# Substitutions in an antibody Fv against flagellar assembly factor FliW

Target, FliW from Bacillales: MQIETKFHGSLEIKDTDKWSFPKGLPGFEEEKEFTLLPIEGNDIFQVLQSTKTPAVAFIVANPYTLIDDYSFDIDEPTIELLGIQNPEDIMVLGVVSLKQPFENSTINLQAPLIFQLNNRKAKQMILNDNRFDIRQPIGKGGN

Starting Fv: VH: QVQLVQSGAEVKKPGASVKVSCKAFGYTFTDYYIHWVRQAPGQGLEWVGWIDPEDGTTNYAQKFQGRVTMTRDTSISTAYMELSRLRSDDTAVYYCARFQIVPEGEEIWGQGTMVTVSS VL: DIQMTQSPSSVSASVGDRVTIACRASESVSMFLNWYQQRPGKAPQLLIYAASNLESGVPSRFSGSGSGTDFTLTINSLQPEDFATYYCQQLYLSPSTFGGGTKLEIK

Here is the predicted structure of the unmutated complex.
């Protein structure tokens, strides 16, 4: 299937490349379908791209490679929505705001994206935990 | 079409001030920091500081603290660097630059502004 | 402040040669290191960003490697236009310091 993207132009993607967001994202509730696109030559950041709306795209990264001591419990509504049975079922990404120099870049740890690998459903889960920041620094001191 | 265009060459006496302008074209000016880098004749590149055009926040290299002021005018997409109490060793080409942000693969440098400080 | 040390300060080479240039940071800059080429009288031009990513339009004979504190720029099969000065820059922390430069001269 052909899609238009914010940063990658026109691309062909497979059905196995799609992610279903049954609840959309906060502020983008009508966006129900995304794909993850690599940034050429970069292993750390990816783009979460709406398959329907080219201007809707988010920079994301694996928080466990950027931040020490990040952990949380997945709430019961998310377990039920995504059909989570084992920790191996999921992948976690966080939305990133990049700056140059990198020290001013942040990752949203309060609202992780939870991806269920077996059924390709995903959800942004909002944490009620004061340990985590919406704008967590990922540069110096961003363990 | 993305470009940064700087003001023309300046000749100053020691103790004076200089203000170099950097006008942005072809992109949303407030989305990216503007960095200032200088190069004395025959020397390497030296980072001076950055300004966030969105809110005017700045960061300066320690060497320039107290002598450099970076400002911007968002209505004309222009950044400024003012260096005061000029010395002969401030003679350099001064560049403004927008450095690459990872998914958008375009880094832009201004053409440079020669500032000569001589008695 | 993070100190960036380039070596060598100059190198003499012939067209067709392979050249490597080293850059060492005084503390980890992760992958946030850029390489620049500067020809006389011109602004620097980005070659490599984030240690190993080739900037659009840069020939594939240029490559970058490393992470943390030790980084290398490699130029395979030098061309006449490659004789210039090369700089590394860290973009991990302010101040975003440059290396001292490496002048690549024709032999």

The site centers on a FliW loop, L98 to P101, and the helical residues F102 to N104 that follow it. The heavy chain (HC) meets this loop and N104, and its CDR-H3 also reaches FliW F7 and I39. The light chain (LC) lies against FliW F102 and E103, hydrogen-bonding to their backbone through CDR-L3.

Antibody residues are marked HC or LC and numbered sequentially along each chain. All structures and binding outcomes here are computed predictions, with no experimental measurement behind them. Each mutant is built on and compared with the reference, the best design so far.

## 1. HC Y33Q

HC Y33, in CDR-H1, rests against FliW Q100, P101 and N104 and hydrogen-bonds to N104. What is the binding verdict on glutamine here?

Unfavorable: predicted binding is weaker. The mutant cannot be placed reliably, so its contacts are unknown. Glutamine can form hydrogen bonds, but probably cannot replace the ring's broad packing surface.

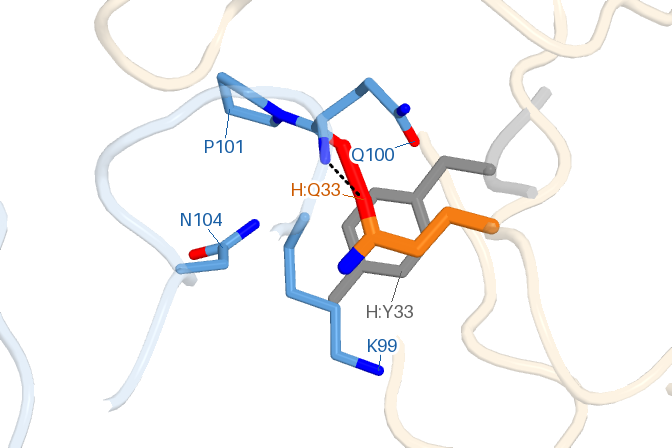
HC Y33Q, with the old side chain in gray, the new one in orange, and FliW K99, Q100, P101 and N104 in blue. These views use one predicted model apiece and draw its polar contacts as dashes; the text counts only contacts that most of the models share.

## 2. LC Y92Q

LC Y92, in CDR-L3, touches FliW F102 and G139 and shares a backbone hydrogen bond with E103. Would a glutamine mutant bind better or worse than the reference?

Neither; it is predicted to bind about the same and is not kept. The packing disappears but the backbone bond survives, which may explain the tolerance. Elsewhere, HC Y33 gains contact with FliW K99, and HC Q100 loses its backbone bond to FliW Q100.

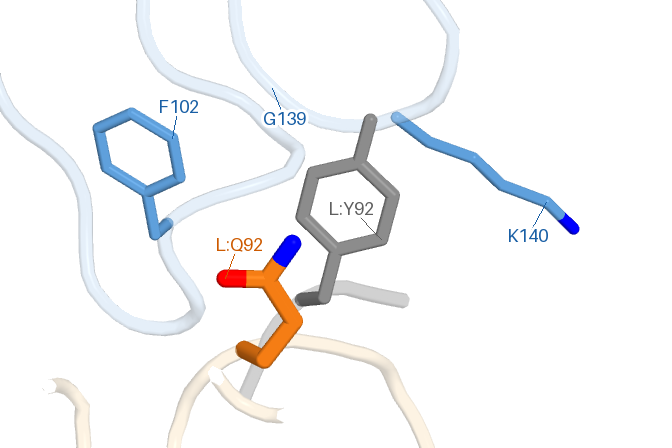
LC Y92Q beside FliW F102, G139 and K140.

## 3. LC F32V

LC F32, in CDR-L1, lies against FliW F102. Is valine expected to increase affinity?

No; a decrease is expected. No dependable bound structure emerges, but valine is plausibly too short to replace the contact between aromatic rings.

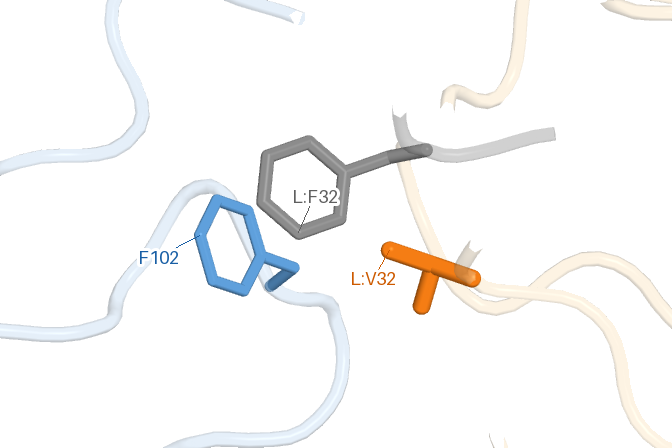
LC F32V beside FliW F102.

## 4. LC L93K

LC L93, in CDR-L3, contacts FliW E103. Could lysine give a tighter hold?

Yes, the predicted hold is tighter, and this mutant becomes the reference. Lysine keeps the contact, while a backbone hydrogen bond to FliW Q100 shifts from HC Q100 to HC F99. A positive charge near glutamate seems attractive, but no salt bridge appears, so the cause is uncertain.

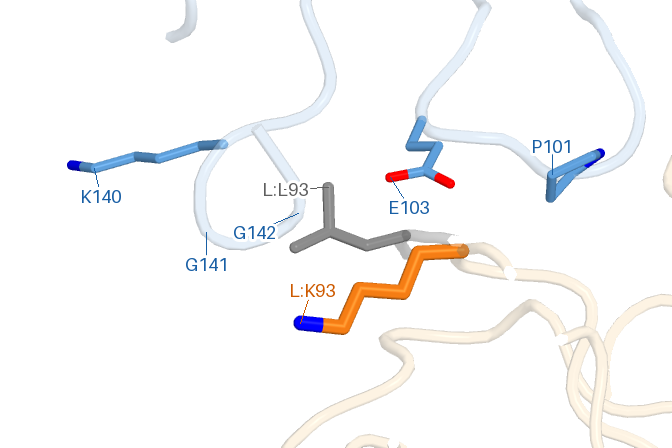
LC L93K with FliW P101, E103 and K140 to G142.

## 5. HC Y33R + R98Y

HC Y33 covers the FliW loop and bonds to N104, while HC R98, at the base of CDR-H3, has no consistent target contact. What is the verdict on this pair?

Strongly unfavorable: predicted binding is far weaker, with no trustworthy pose. Losing the ring at HC 33 may cost packing, and replacing HC R98 may disturb the shape of CDR-H3, but the effects cannot be separated.

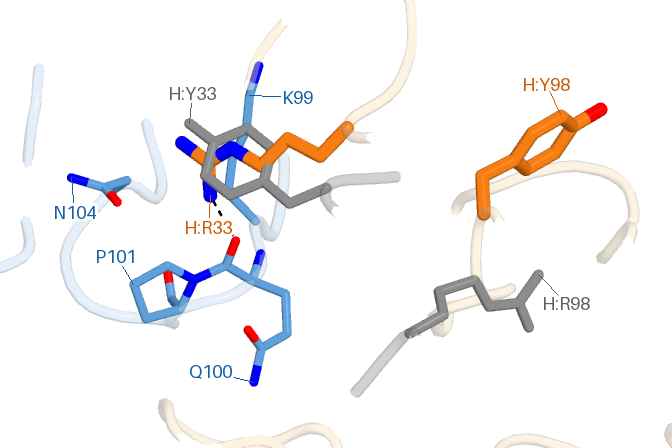
HC Y33R + R98Y with FliW K99, Q100, P101 and N104.

## 6. LC Y92F

LC Y92 now leans on FliW F102 and makes backbone hydrogen bonds with F102 and E103. Would the phenylalanine mutant bind better or worse?

The prediction is about the same, so the reference stands. The packing and the E103 bond persist, the F102 bond drops out, and LC M31 touches FliW F45. The tyrosine hydroxyl appears dispensable.

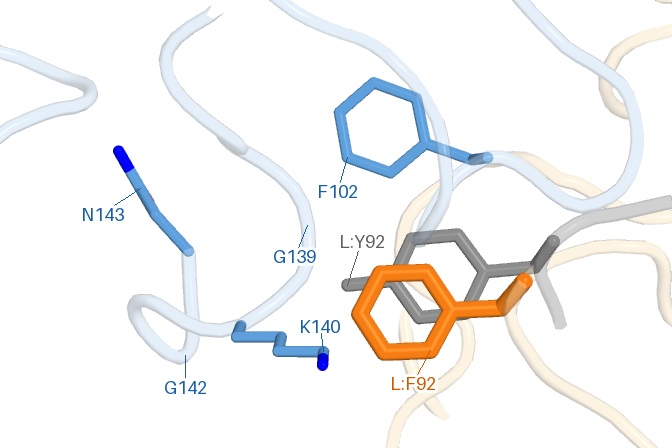
LC Y92F with FliW F102, G139, K140, G142 and N143.

## 7. LC F32W

LC F32 meets the ring of FliW F102. Is the larger tryptophan expected to raise affinity?

No; no change is expected, and phenylalanine stays. Tryptophan keeps that contact and also reaches FliW F45. Taken with the valine result, this suggests that an aromatic ring matters here and extra area adds little.

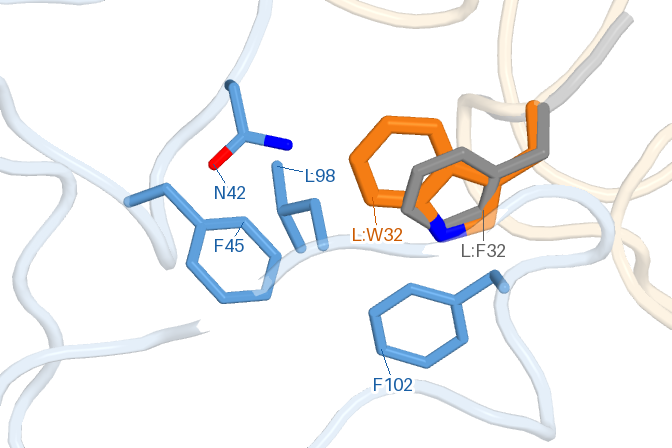
LC F32W with FliW N42, F45, L98 and F102.

## 8. LC S96F

LC S96, in CDR-L3, only grazes FliW P101. Could phenylalanine tighten the hold?

No, the predicted hold is far looser, and the complex has no reliable arrangement. A bulky ring probably crowds a space that suits serine. A light contact need not mean there is room to fill.

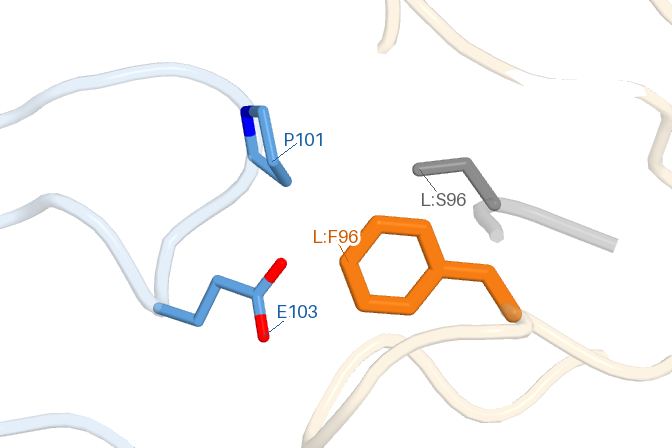
LC S96F beside FliW P101 and E103.

## 9. LC Y92L

LC Y92 still contacts FliW F102 and bonds to the backbone of F102 and E103. What is the verdict on leucine?

Favorable: predicted binding is stronger, and leucine is carried forward. It retains the F102 packing and the E103 bond, as phenylalanine does, so the contacts do not explain the gain. Perhaps a compact hydrophobic side chain fits better than a ring or polar glutamine.

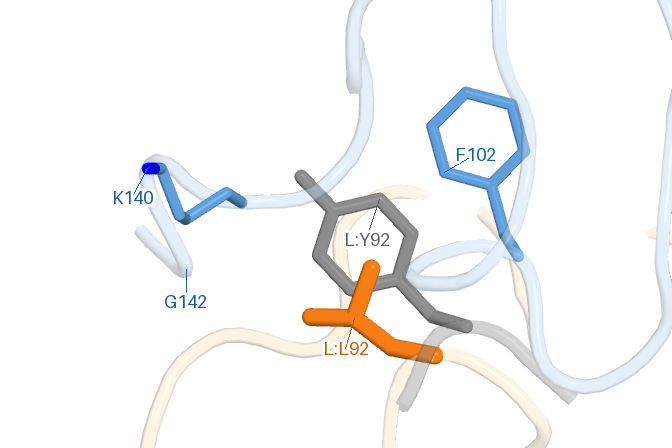
LC Y92L with FliW F102, K140 and G142.

## 10. HC Y33H

HC Y33 now spans FliW K99, Q100, P101 and N104, hydrogen-bonding to the last. Would a histidine mutant bind better or worse?

Worse than the reference, by prediction. The smaller ring only brushes those residues and loses the hydrogen bond, which likely explains the decline. New interactions do not make up for it: a salt bridge from HC E54 to FliW R135, and backbone bonds from HC D31 to FliW K99 and from LC L92 to FliW F102.

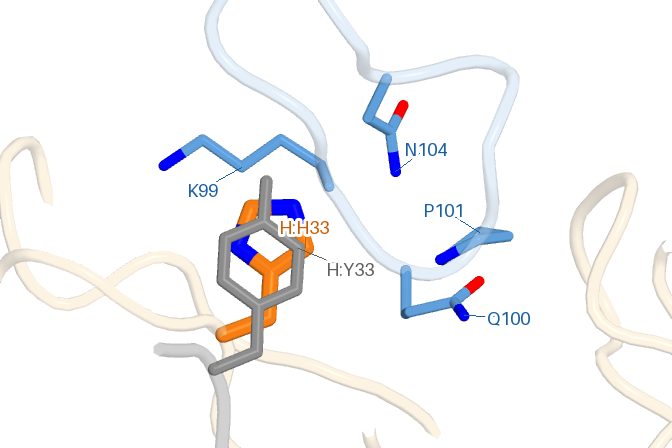
HC Y33H with FliW K99, Q100, P101 and N104.

## 11. HC V102K + LC L91S

HC V102, in CDR-H3, skims FliW I39. LC L91, in CDR-L3, contacts FliW Q100 and shares a backbone bond with F102. Is this pair expected to increase affinity?

Yes, an increase is expected, and both substitutions join the reference. The lysine lightly touches FliW L98, and the serine preserves leucine's contacts. HC E104 gains contact with FliW I59 and LC L92 bonds to the FliW F102 backbone, while HC Y33 loses contact with FliW Q100. A smaller residue at LC 91 might let the loops settle, but neither substitution can be credited alone.

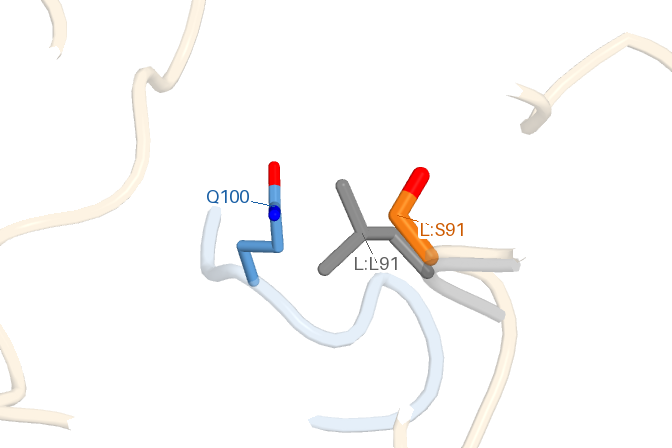
LC L91S beside FliW Q100.

## 12. HC F99Q + LC S94K

HC F99, in CDR-H3, presses against FliW Q100, and the backbone of LC S94, in CDR-L3, bonds to FliW E103. Could this pair give a tighter hold?

No, the modelled hold is looser. The glutamine hydrogen-bonds to FliW Q100, and the lysine adds packing against E103 while keeping the backbone bond. HC Q100 also bonds to the FliW L98 backbone, but HC Y33 loses contact with FliW P101. Lost aromatic packing may outweigh the new bonds, though either substitution could be responsible.

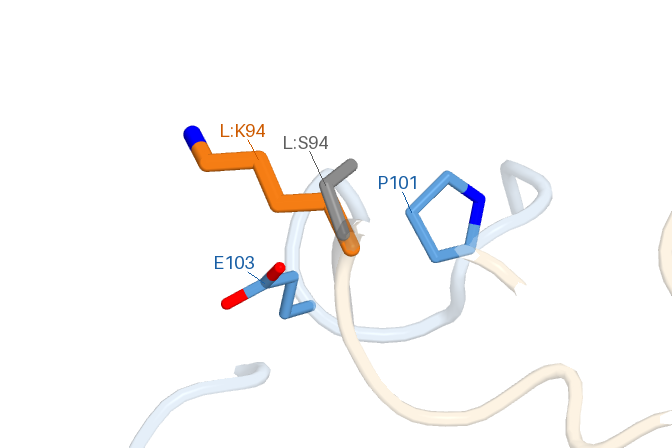
LC S94K beside FliW P101 and E103.

## 13. LC K93I

LC K93 lies against FliW E103. What is the verdict on isoleucine?

Favorable: computed binding is stronger, and isoleucine replaces lysine in the reference. It touches the same glutamate, so a positive charge is evidently unnecessary. The contacts do not reveal why it does better.

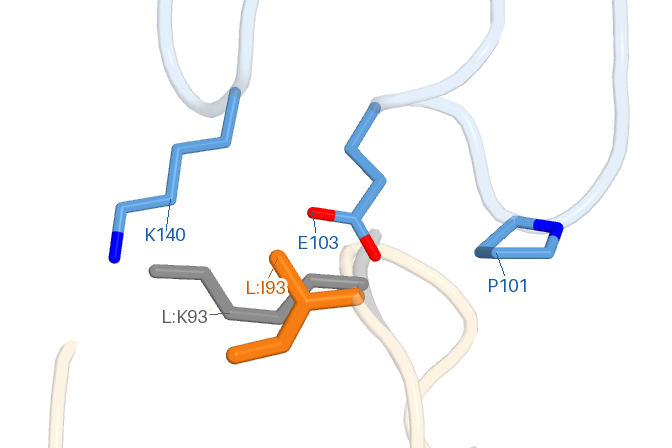
LC K93I with FliW P101, E103 and K140.

## 14. LC M31N

LC M31, in CDR-L1, has no lasting contact with FliW in the reference. Would an asparagine mutant bind better or worse?

It is predicted to bind worse. Asparagine makes no lasting contact either, but HC Y33 loses its hydrogen bond to FliW N104. The effect may be indirect, by a route the contacts do not show.

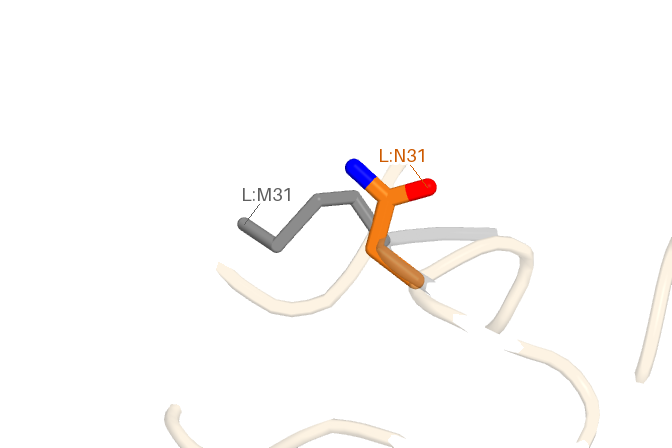
LC M31N, with no FliW residue near enough to be drawn.

## 15. HC Y33H

In the current reference, HC Y33 contacts FliW K99, Q100, P101 and N104 and bonds to N104. Is histidine expected to increase affinity in this background?

No; a decrease is expected again. Histidine keeps only the packing against FliW N104, supporting the idea that tyrosine's reach and hydrogen bond suit this position.

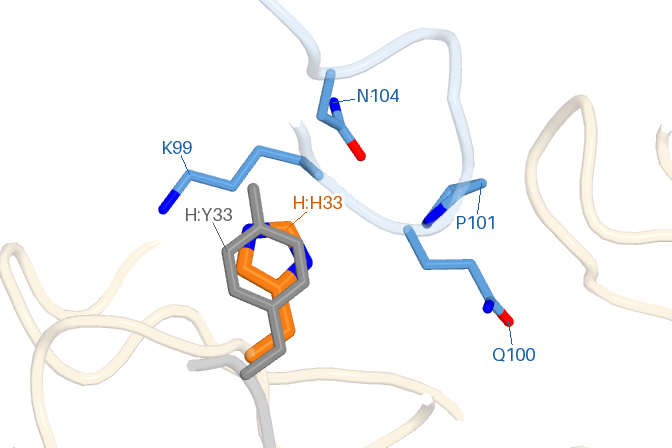
HC Y33H beside FliW K99, Q100, P101 and N104.

## 16. LC I93N

LC I93 touches FliW E103. Could asparagine give a tighter hold?

No, the predicted hold stays similar, and isoleucine remains. Asparagine makes the same contact, so hydrophobicity alone seems no better than charge at explaining this position.

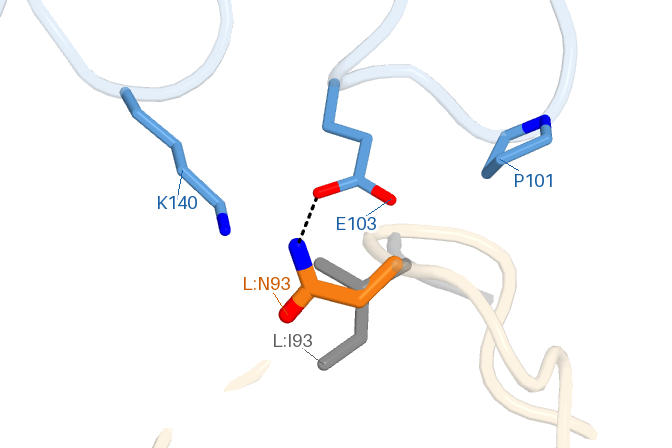
LC I93N with FliW P101, E103 and K140.

## The best design and what FliW wants

The best design carries HC V102K and LC L91S + Y92L + L93I. It is predicted to bind far better than the start, with moderate confidence in the modelled interface.

Final Fv: VH: QVQLVQSGAEVKKPGASVKVSCKAFGYTFTDYYIHWVRQAPGQGLEWVGWIDPEDGTTNYAQKFQGRVTMTRDTSISTAYMELSRLRSDDTAVYYCARFQIKPEGEEIWGQGTMVTVSS VL: DIQMTQSPSSVSASVGDRVTIACRASESVSMFLNWYQQRPGKAPQLLIYAASNLESGVPSRFSGSGSGTDFTLTINSLQPEDFATYYCQQSLISPSTFGGGTKLEIK

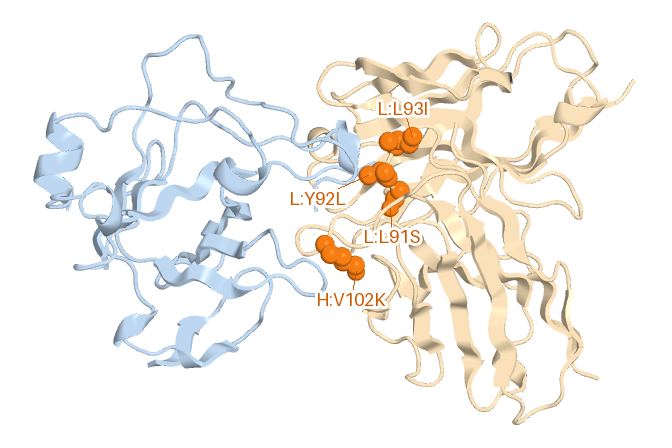
The final complex, with FliW pale blue, the Fv pale orange, and side chains that differ from the start as orange spheres.

The predictions favor aromatic side chains around FliW K99 to N104: tyrosine at HC 33, phenylalanine or tryptophan at LC 32, and probably phenylalanine at HC 99, which is changed only in a pair. HC H35 bonds to the FliW Q100 backbone, while HC I101, P103 and E104 cover a hydrophobic patch of FliW L98, F7, I39 and I59. Alternatives at these positions are untested.

LC 91, 92 and 94 hold FliW F102 and E103 through backbone hydrogen bonds, and the side chains in this stretch have some freedom. The predictions favor leucine at LC 92, isoleucine or asparagine at LC 93, and serine at LC 91 together with lysine at HC 102.

They disfavor glutamine or histidine at HC 33, valine at LC 32, a bulky ring at LC 96 and asparagine at LC 31, as well as the pairs HC Y33R + R98Y and HC F99Q + LC S94K.